# Mutating a nanobody against a Blastocatellia glycosyltransferase

The target is a glycosyltransferase family 2 protein from Blastocatellia.

Target sequence: MDEDARVQMLHGDLLHYSVHGAAHHHRMIGERYAPLAARQMFERGRRTSPLQIALAGPAAWARSFLLKGGFRDGLAGFSIASFAAHHAFLKHLLLWERQQKKESEVRSQKSE

Starting nanobody, numbered sequentially along the chain: EVQLVESGGGLVQAGGSLRLSCVASGIDIRLQDLAWYRQPPGNERDWVATIVFFFTEYADSVKGRFTVSRDNAKNTLYLQMNSLEPEDTATYYCWDEDNEIWGQGTLVTVSS

The two are predicted to dock like this:
Amino acid sequence: MDEDARVQMLHGDLLHYSVHGAAHHHRMIGERYAPLAARQMFERGRRTSPLQIALAGPAAWARSFLLKGGFRDGLAGFSIASFAAHHAFLKHLLLWERQQKKESEVRSQKSE
Amino acid sequence: EVQLVESGGGLVQAGGSLRLSCVASGIDIRLQDLAWYRQPPGNERDWVATIVFFFTEYADSVKGRFTVSRDNAKNTLYLQMNSLEPEDTATYYCWDEDNEIWGQGTLVTVSS
Repeated sequence: MDEDARVQMLHGDLLHYSVHGAAHHHRMIGERYAPLAARQMFERGRRTSPLQIALAGPAAWARSFLLKGGFRDGLAGFSIASFAAHHAFLKHLLLWERQQKKESEVRSQKSE
Repeated sequence: EVQLVESGGGLVQAGGSLRLSCVASGIDIRLQDLAWYRQPPGNERDWVATIVFFFTEYADSVKGRFTVSRDNAKNTLYLQMNSLEPEDTATYYCWDEDNEIWGQGTLVTVSS
């Protein structure tokens, strides 16, 4: 799907959410997209680390803005890249939190 | 369009080695969060290994035996599997975390 300032008549998909504005898209990332991805990663055993957390956002930004040509679309392109970066960063951070919570629970059980 | 195509699977005796390949098209793998997952018969897909830039991580069950790498010139991800055990029998999948795309899988059977 394209990174478009060109709003298309789309229904029920990710481009539809871009029409609803930045605040709505931000809430969807924080409340739904990133938590769901982190849960799936955790259930499949995927681990993350501080280095992966630090790299996930910049890598996603560069991919969107530089490699996929988002720079051609002005503010819209920059905004799309920045949301992609936030999504990638947040899902890794949430995965790391799940890892830390599980380790804390296991340690607490063993110390009893 | 983004495609991942795995190959290199087959039948191998316990203690043997295989190298799996995942050829990517439609993306440049240099910035991608790429991973190997495996699905044992009748089970869920489990994470095996991840490569982000030059940083790698492995599931505990394969650490020291498997090595993930990539060849940027060939746009190909590799999984070198050594000291194979029957428990490693599974369909192995290449996964692009950022595009959320699976390959078709390659079957690895380890006989005793």

Nothing here is measured: all structures and effects on binding are computed predictions.

## Step 1

For the p.Leu31Glu + p.Thr50Asp + p.Glu57Asp variant, predicted affinity declines sharply. In the starting binder, CDR1 Leu31 rests against target Leu67 and makes a backbone hydrogen bond to target Arg63. CDR2 Thr50 hydrogen-bonds to target Arg46, while binder Glu57 hardly reaches the surface. The variant cannot be placed reliably, so acids are no automatic gain near these arginines.

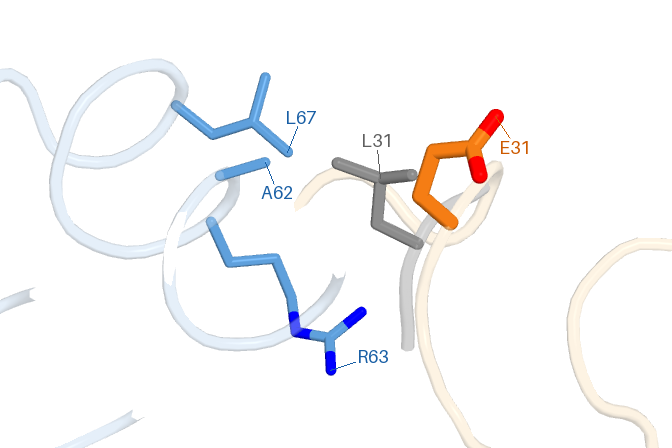
The p.Leu31Glu site with target Ala62, Arg63 and Leu67 (old side chain gray, new orange, target blue). These views use one predicted model apiece and draw its polar contacts as dashes; the discussion ignores those that don't recur across predictions.

## Step 2

Following p.Leu31Tyr + p.Glu97Asp + p.Asp98Gln, modelled affinity decreases greatly from the start. CDR3 Glu97 and Asp98 originally form salt bridges with target Lys91 and Arg63, respectively. Shortening one acid and neutralizing the other could disrupt both, and tyrosine may crowd binder Leu31's spot. With no dependable complex, these remain guesses.

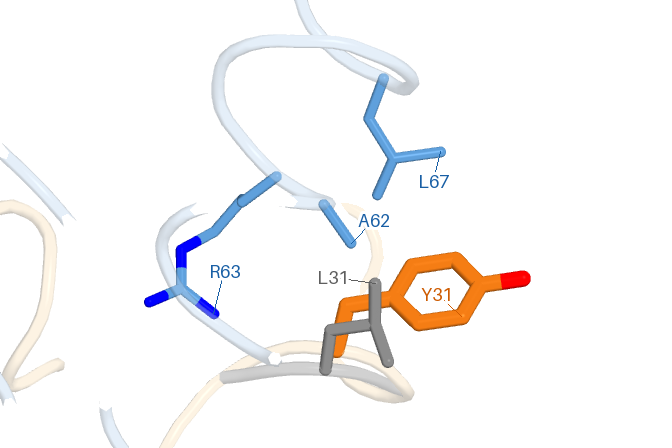
The p.Leu31Tyr site, laid onto the earlier pose, with target Ala62, Arg63 and Leu67.

## Step 3

As a result of p.Gln32Arg + p.Glu57Gln, computed affinity decreases. CDR1 Gln32 hydrogen-bonds to target Arg63; arginine loses that bond and brings positive charge close to target Arg63 and Lys68. The repulsion probably outweighs what binder Gln57 gains by lying against target Arg47 and hydrogen-bonding to target Gln52.

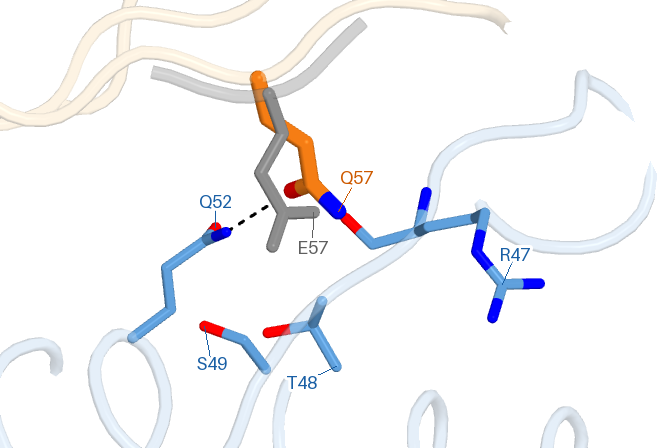
The p.Glu57Gln site with target Arg47, Ser49 and Gln52.

## Step 4

A quick pass on p.Asp33Glu + p.Phe55Leu: it seems to help predicted binding. The longer acid at CDR1 position 33 keeps the salt bridge with target Arg46 and also hydrogen-bonds to target His92. In CDR2, Leu55 retains phenylalanine's packing against target Leu51 and Gln52 and adds the target's own Leu55. Either mutation could be responsible, and both enter the best design so far.

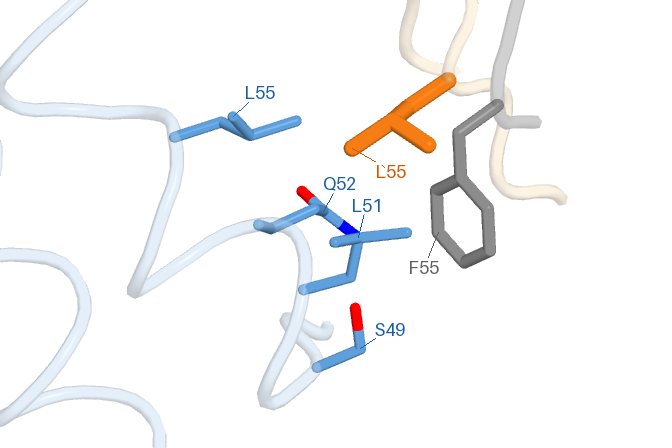
The p.Phe55Leu site with target Leu51, Gln52 and Leu55.

## Step 5

For the p.Val52Ile + p.Phe53Leu + p.Asn99Asp variant, predicted affinity improves. CDR2 Val52 only grazes target Ala59, whereas the larger isoleucine settles against target Gln52. Binder Leu53 covers target Leu55 and Ala59, as phenylalanine does. In CDR3, Asp99 turns a marginal contact with target Lys68 into a salt bridge. Packing and charge may both contribute, and all three mutations carry forward.

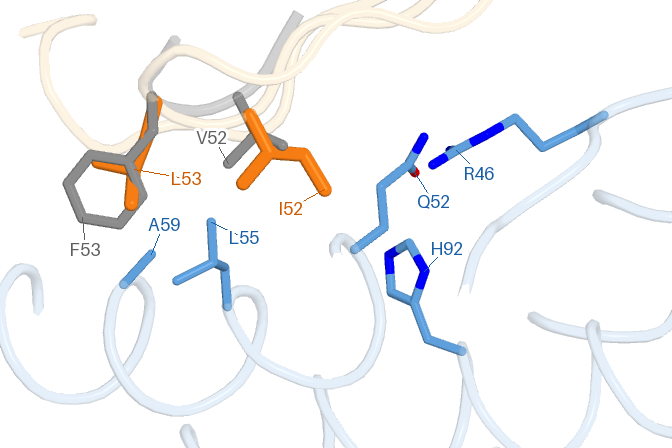
The p.Phe53Leu + p.Val52Ile sites with target Gln52, Leu55 and Ala59.

## Step 6

Following p.Arg30Gly + p.Glu33Val + p.Phe54Tyr, modelled affinity falls far below the best design so far. Binder Val33 cannot make glutamate's bonds to target Arg46 and His92. Binder Glu97 takes them over but abandons target Met41 and Lys91, suggesting that this region needs both acids. Binder Gly30 loses a faint contact with target Leu67, and CDR2 Tyr54 comes off target Leu55.

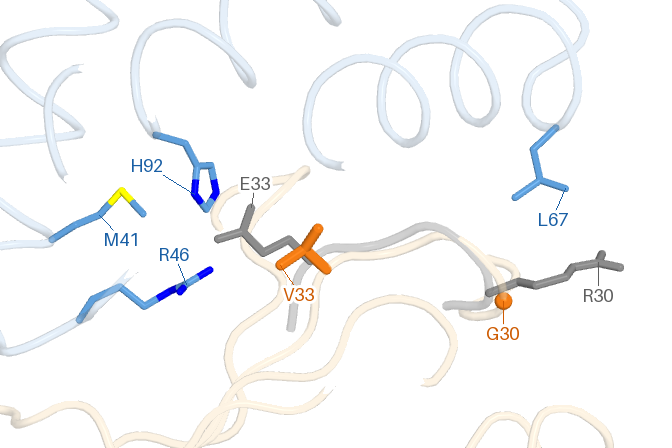
The p.Glu33Val + p.Arg30Gly sites with target Arg46, Leu67 and His92.

## Step 7

As a result of p.Glu33Asp + p.Ile52Asp + p.Phe54Tyr, computed affinity drops steeply, and no convincing binding mode emerges. The binder reverts to the shorter acid at 33, puts a charge where Ile52 meets target Gln52, and adds a hydroxyl to the ring against target Leu55. The starting design tolerates Asp33, so the more polar CDR2 is the likelier cause.

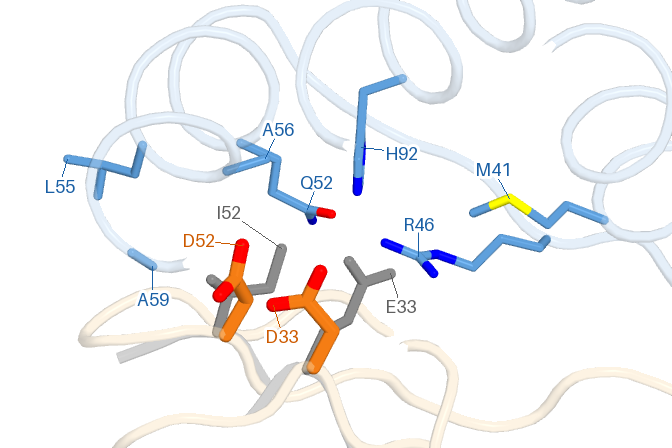
The p.Glu33Asp + p.Ile52Asp sites, laid onto the earlier pose, with target Arg46, Gln52 and His92.

## Step 8

A quick pass on p.Leu31Met + p.Thr50Arg + p.Glu57Arg: it seems to hurt predicted binding badly. The nanobody docks differently, with its Met31 against target Ile29, Tyr33 and His87, and both new arginines paired with target Asp73. Plausibly, target Arg46 and Arg47 repel a positive CDR2 from the original site.

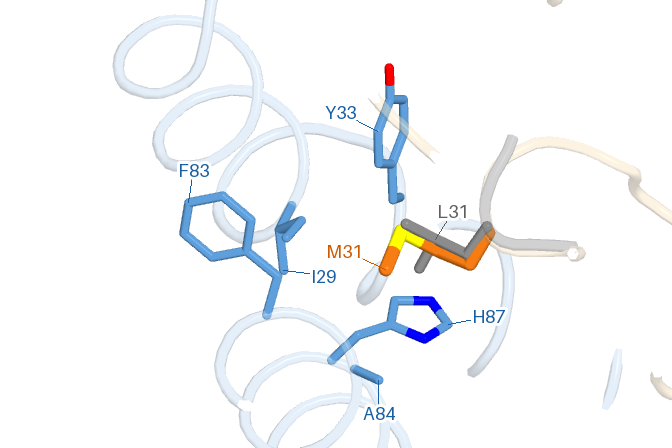
The p.Leu31Met site, with the old binder laid onto the new pose, beside target Ile29, Tyr33 and His87.

## Step 9

For the p.Asp28Ser + p.Leu55Val + p.Thr56Pro variant, predicted affinity holds steady. Binder Val55 keeps leucine's partners and adds a backbone hydrogen bond to target Gln52, which the new proline just brushes. Binder Glu57 also picks up target Thr48 and Ser49. Losses in CDR1 may offset this, as position 28 leaves target Leu67 and Gln32 stops packing against target Arg63. The mutations are not kept.

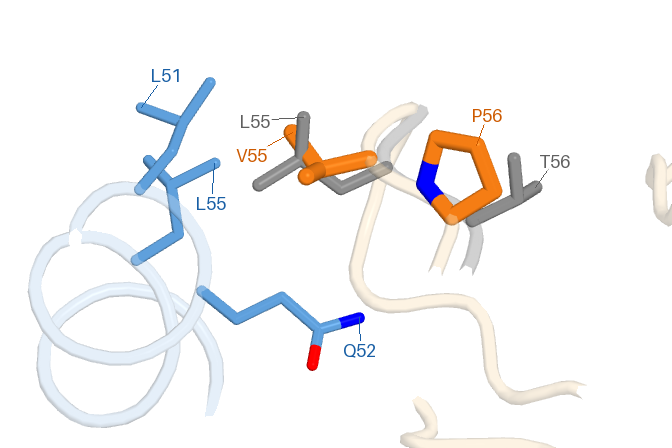
The p.Leu55Val + p.Thr56Pro sites with target Leu51, Gln52 and Leu55.

## Step 10

Following p.Ile52Thr + p.Asp98Val, modelled affinity decreases against the best design so far. The binder's smaller, polar Thr52 loses target Gln52, and its Val98 still touches target Arg63 but cannot form a salt bridge. The nanobody shifts, pulling its Leu31 off target Ala62 and Arg63 and breaking its Gln32 hydrogen bond. Either mutation could drive the slip.

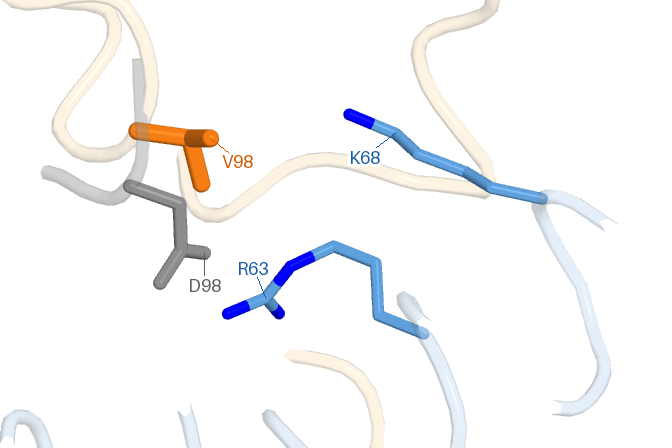
The p.Asp98Val site with target Arg63 and Lys68.

## Step 11

As a result of p.Asp28Phe + p.Ile52Tyr + p.Leu55Val, computed affinity decreases greatly. Binder Tyr52 reaches target Ala56 and Ala59, even hydrogen-bonding to the former's backbone, but binder Phe28 loses target Leu67 and binder Val55 loses target Leu55. The contacts hardly explain so large a drop. Since Val55 is tolerated in step 9, the bulky aromatics are the suspects.

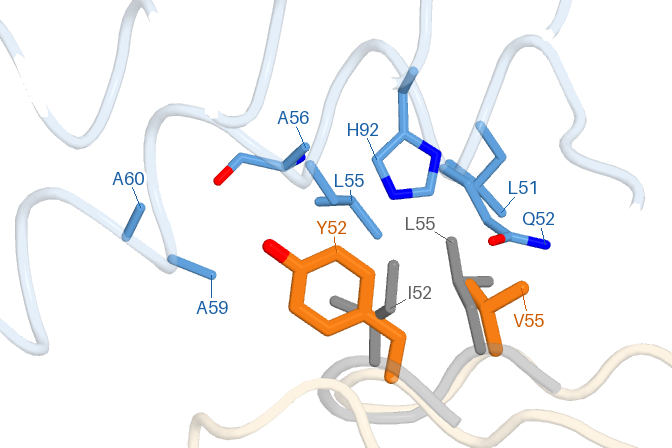
The p.Ile52Tyr + p.Leu55Val sites with target Leu51, Leu55, Ala56 and Ala59.

## Step 12

A quick pass on p.Glu33Thr + p.Glu97Asn: it seems very damaging to predicted binding. This removes the binder acids that pair with target Arg46 and Lys91, and no trustworthy complex is found. Short neutral side chains presumably lack both the reach and the charge this basic patch needs.

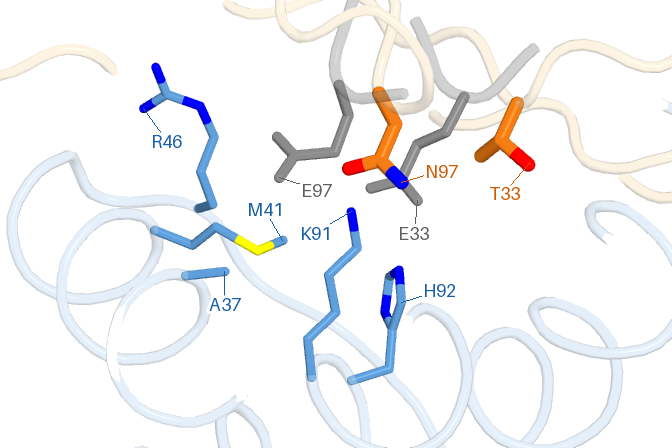
The p.Glu97Asn + p.Glu33Thr sites with target Met41, Arg46, Lys91 and His92.

## Step 13

For the p.Asp28Ser + p.Ile52His + p.Leu55Val variant, predicted affinity declines sharply, and the binder's placement is uncertain. Binder Ser28 and Val55 are tolerated in step 9, albeit alongside Pro56. That points to binder His52, whose polar ring may be a poor substitute for isoleucine against the target helix.

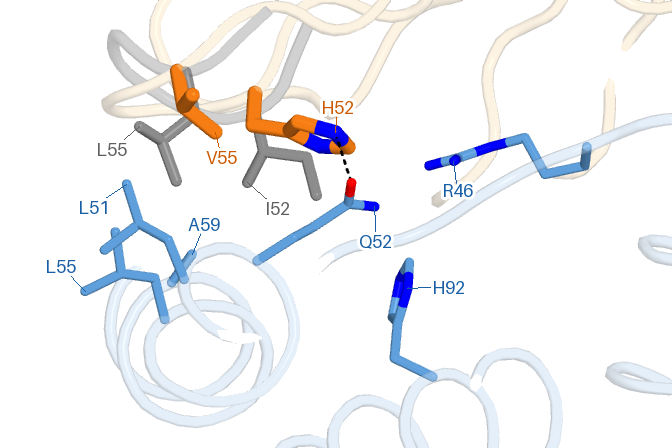
The p.Ile52His + p.Leu55Val sites with target Leu51, Gln52 and Leu55.

## Step 14

Following p.Thr50Arg + p.Leu53Met, modelled affinity falls far below the best design so far, leaving no reliable structure to inspect. Binder Met53 remains hydrophobic, like the leucine covering target Leu55 and Ala59. Arginine, however, replaces a hydrogen-bond partner of target Arg46 with a large like charge. Binder Arg50 also features in step 8, making it the stronger suspect.

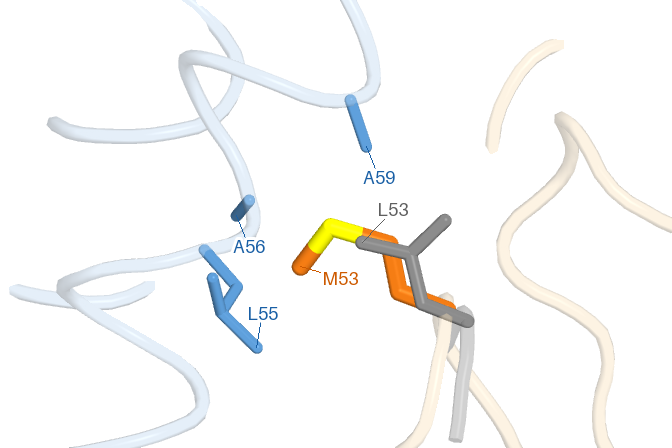
The p.Leu53Met site, laid onto the earlier pose, with target Leu55, Ala56 and Ala59.

## Step 15

As a result of p.Asp28Leu + p.Leu31Ile, computed affinity decreases. Binder Leu31 fits among target Ala62, Arg63 and Leu67; isoleucine, which branches nearer the backbone, misses that alanine. Binder Leu28 also loses target Leu67. That second loss is tolerated in step 9, so shape at position 31 may matter more.

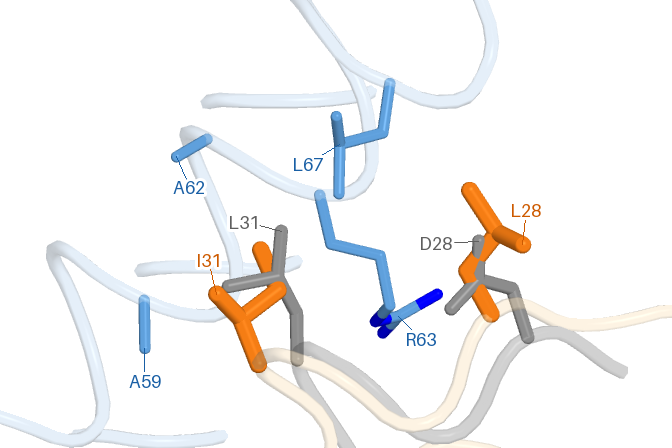
The p.Leu31Ile + p.Asp28Leu sites with target Ala62, Arg63 and Leu67.

## Step 16

A quick pass on p.Ile52Leu + p.Glu57Asp + p.Asp98Tyr: it seems to help predicted binding. Binder Leu52 keeps target Gln52 and adds target Ala56. Binder Asp57, unlike the loosely engaged glutamate, forms a salt bridge with target Arg47, which also gains bonds to the binder's Asp60 and Tyr58 backbone.

Binder Tyr98 gives up the salt bridge with target Arg63 but packs against both that residue and target Ala60, while binder Asp99 releases target Lys68. The gains apparently outweigh the lost bridges, though no single mutation can be credited. All three carry forward.

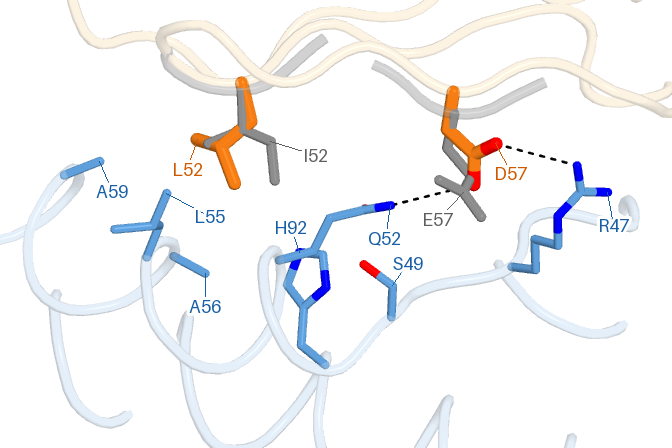
The p.Ile52Leu + p.Glu57Asp sites with target Arg47, Gln52 and Ala56.

## Step 17

For the p.Ile27Val + p.Phe54Gln + p.Glu97Met variant, predicted affinity declines steeply. Binder Met97 still touches target Lys91 but loses the salt bridge and backbone hydrogen bond there, along with target Met41. Binder Glu100 pairs with the lysine instead, evidently without making up the deficit. The polar Gln54 lets go of target Leu55, another plausible cost. CDR1 position 27 stays peripheral.

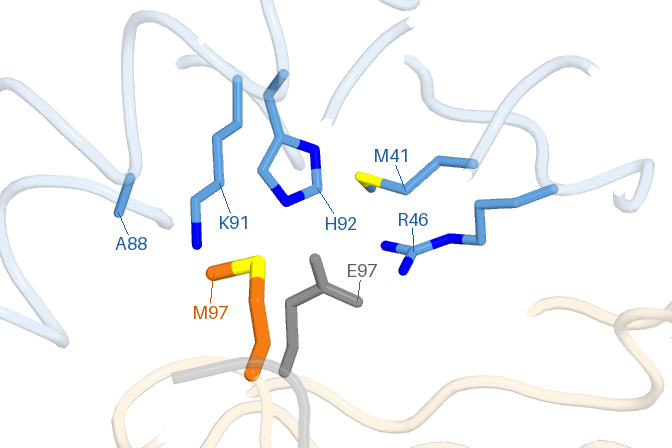
The p.Glu97Met site with target Met41, Lys91 and His92.

## Step 18

Following p.Leu52Ile + p.Asp57Gly, modelled affinity decreases greatly against the best design so far, and no credible docking remains. Isoleucine serves at binder position 52 in an earlier best design, so suspicion falls on glycine. It removes an acid paired with target Arg47 and may loosen the CDR2 backbone.

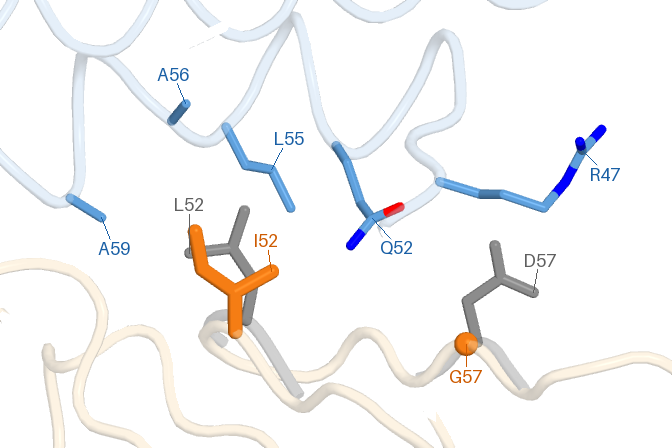
The p.Leu52Ile + p.Asp57Gly sites with target Arg47, Gln52 and Ala56.

## Step 19

As a result of p.Leu52Ile + p.Leu53Asp, computed affinity decreases. Binder Ile52 trades target Ala56 for target Leu55. Binder Asp53 loses target Ala59 and only skims target Leu55, probably because a carboxylate suits this nonpolar surface poorly. Binder Glu97 also loses its backbone hydrogen bond to target Lys91.

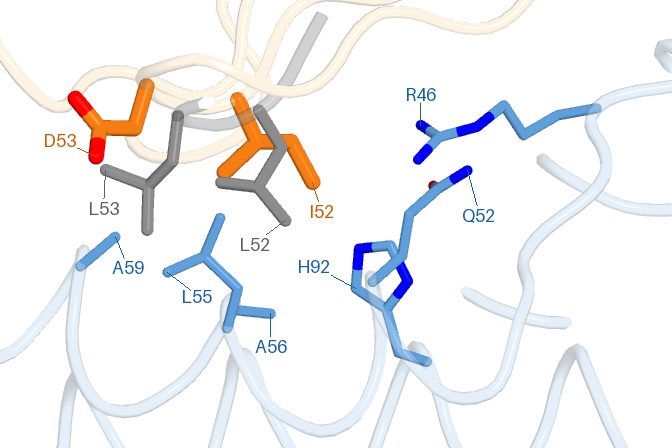
The p.Leu52Ile + p.Leu53Asp sites with target Gln52, Leu55, Ala56 and Ala59.

## The final design and what this target wants

The overall best is the step 16 design, predicted to bind far better than the start through a confidently modelled interface. Its net mutations are p.Asp33Glu + p.Val52Leu + p.Phe53Leu + p.Phe55Leu + p.Glu57Asp + p.Asp98Tyr + p.Asn99Asp.

Final sequence: EVQLVESGGGLVQAGGSLRLSCVASGIDIRLQELAWYRQPPGNERDWVATILLFLTDYADSVKGRFTVSRDNAKNTLYLQMNSLEPEDTATYYCWDEYDEIWGQGTLVTVSS

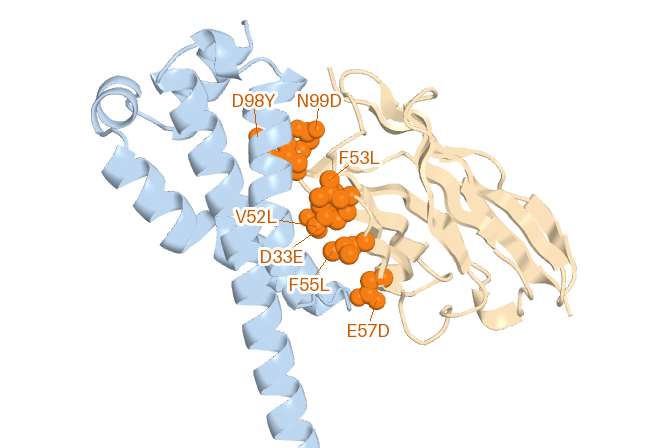
The whole final complex, target pale blue and binder pale orange, with side chains that differ from the start as orange spheres.

Because the mutations always come in groups, preferences at single positions are inferences. The predictions favor well-placed acids opposite the target's basic residues: binder Glu33 for target Arg46 and His92, binder Glu97 for target Lys91, and binder Asp57 and Asp60 for target Arg47.

They also favor a hydrophobic CDR2, with leucines at 52, 53 and 55 and phenylalanine at 54, along the target helix from Leu51 to Ala59. Around target Arg63, the binder's Leu31 and Tyr98 supply packing, its Gln32 a hydrogen bond and its Asp99 a salt bridge. The binder's small, polar Thr50 and framework aromatics Tyr37, Trp47 and Trp102 hold the target stretch from Arg44 to Arg47.

On the binder, the predictions argue against arginine at 32 or 50, arginine or glycine at 57, neutralizing 33 or 97, replacing Leu31, and putting polar or charged side chains at 52 through 54.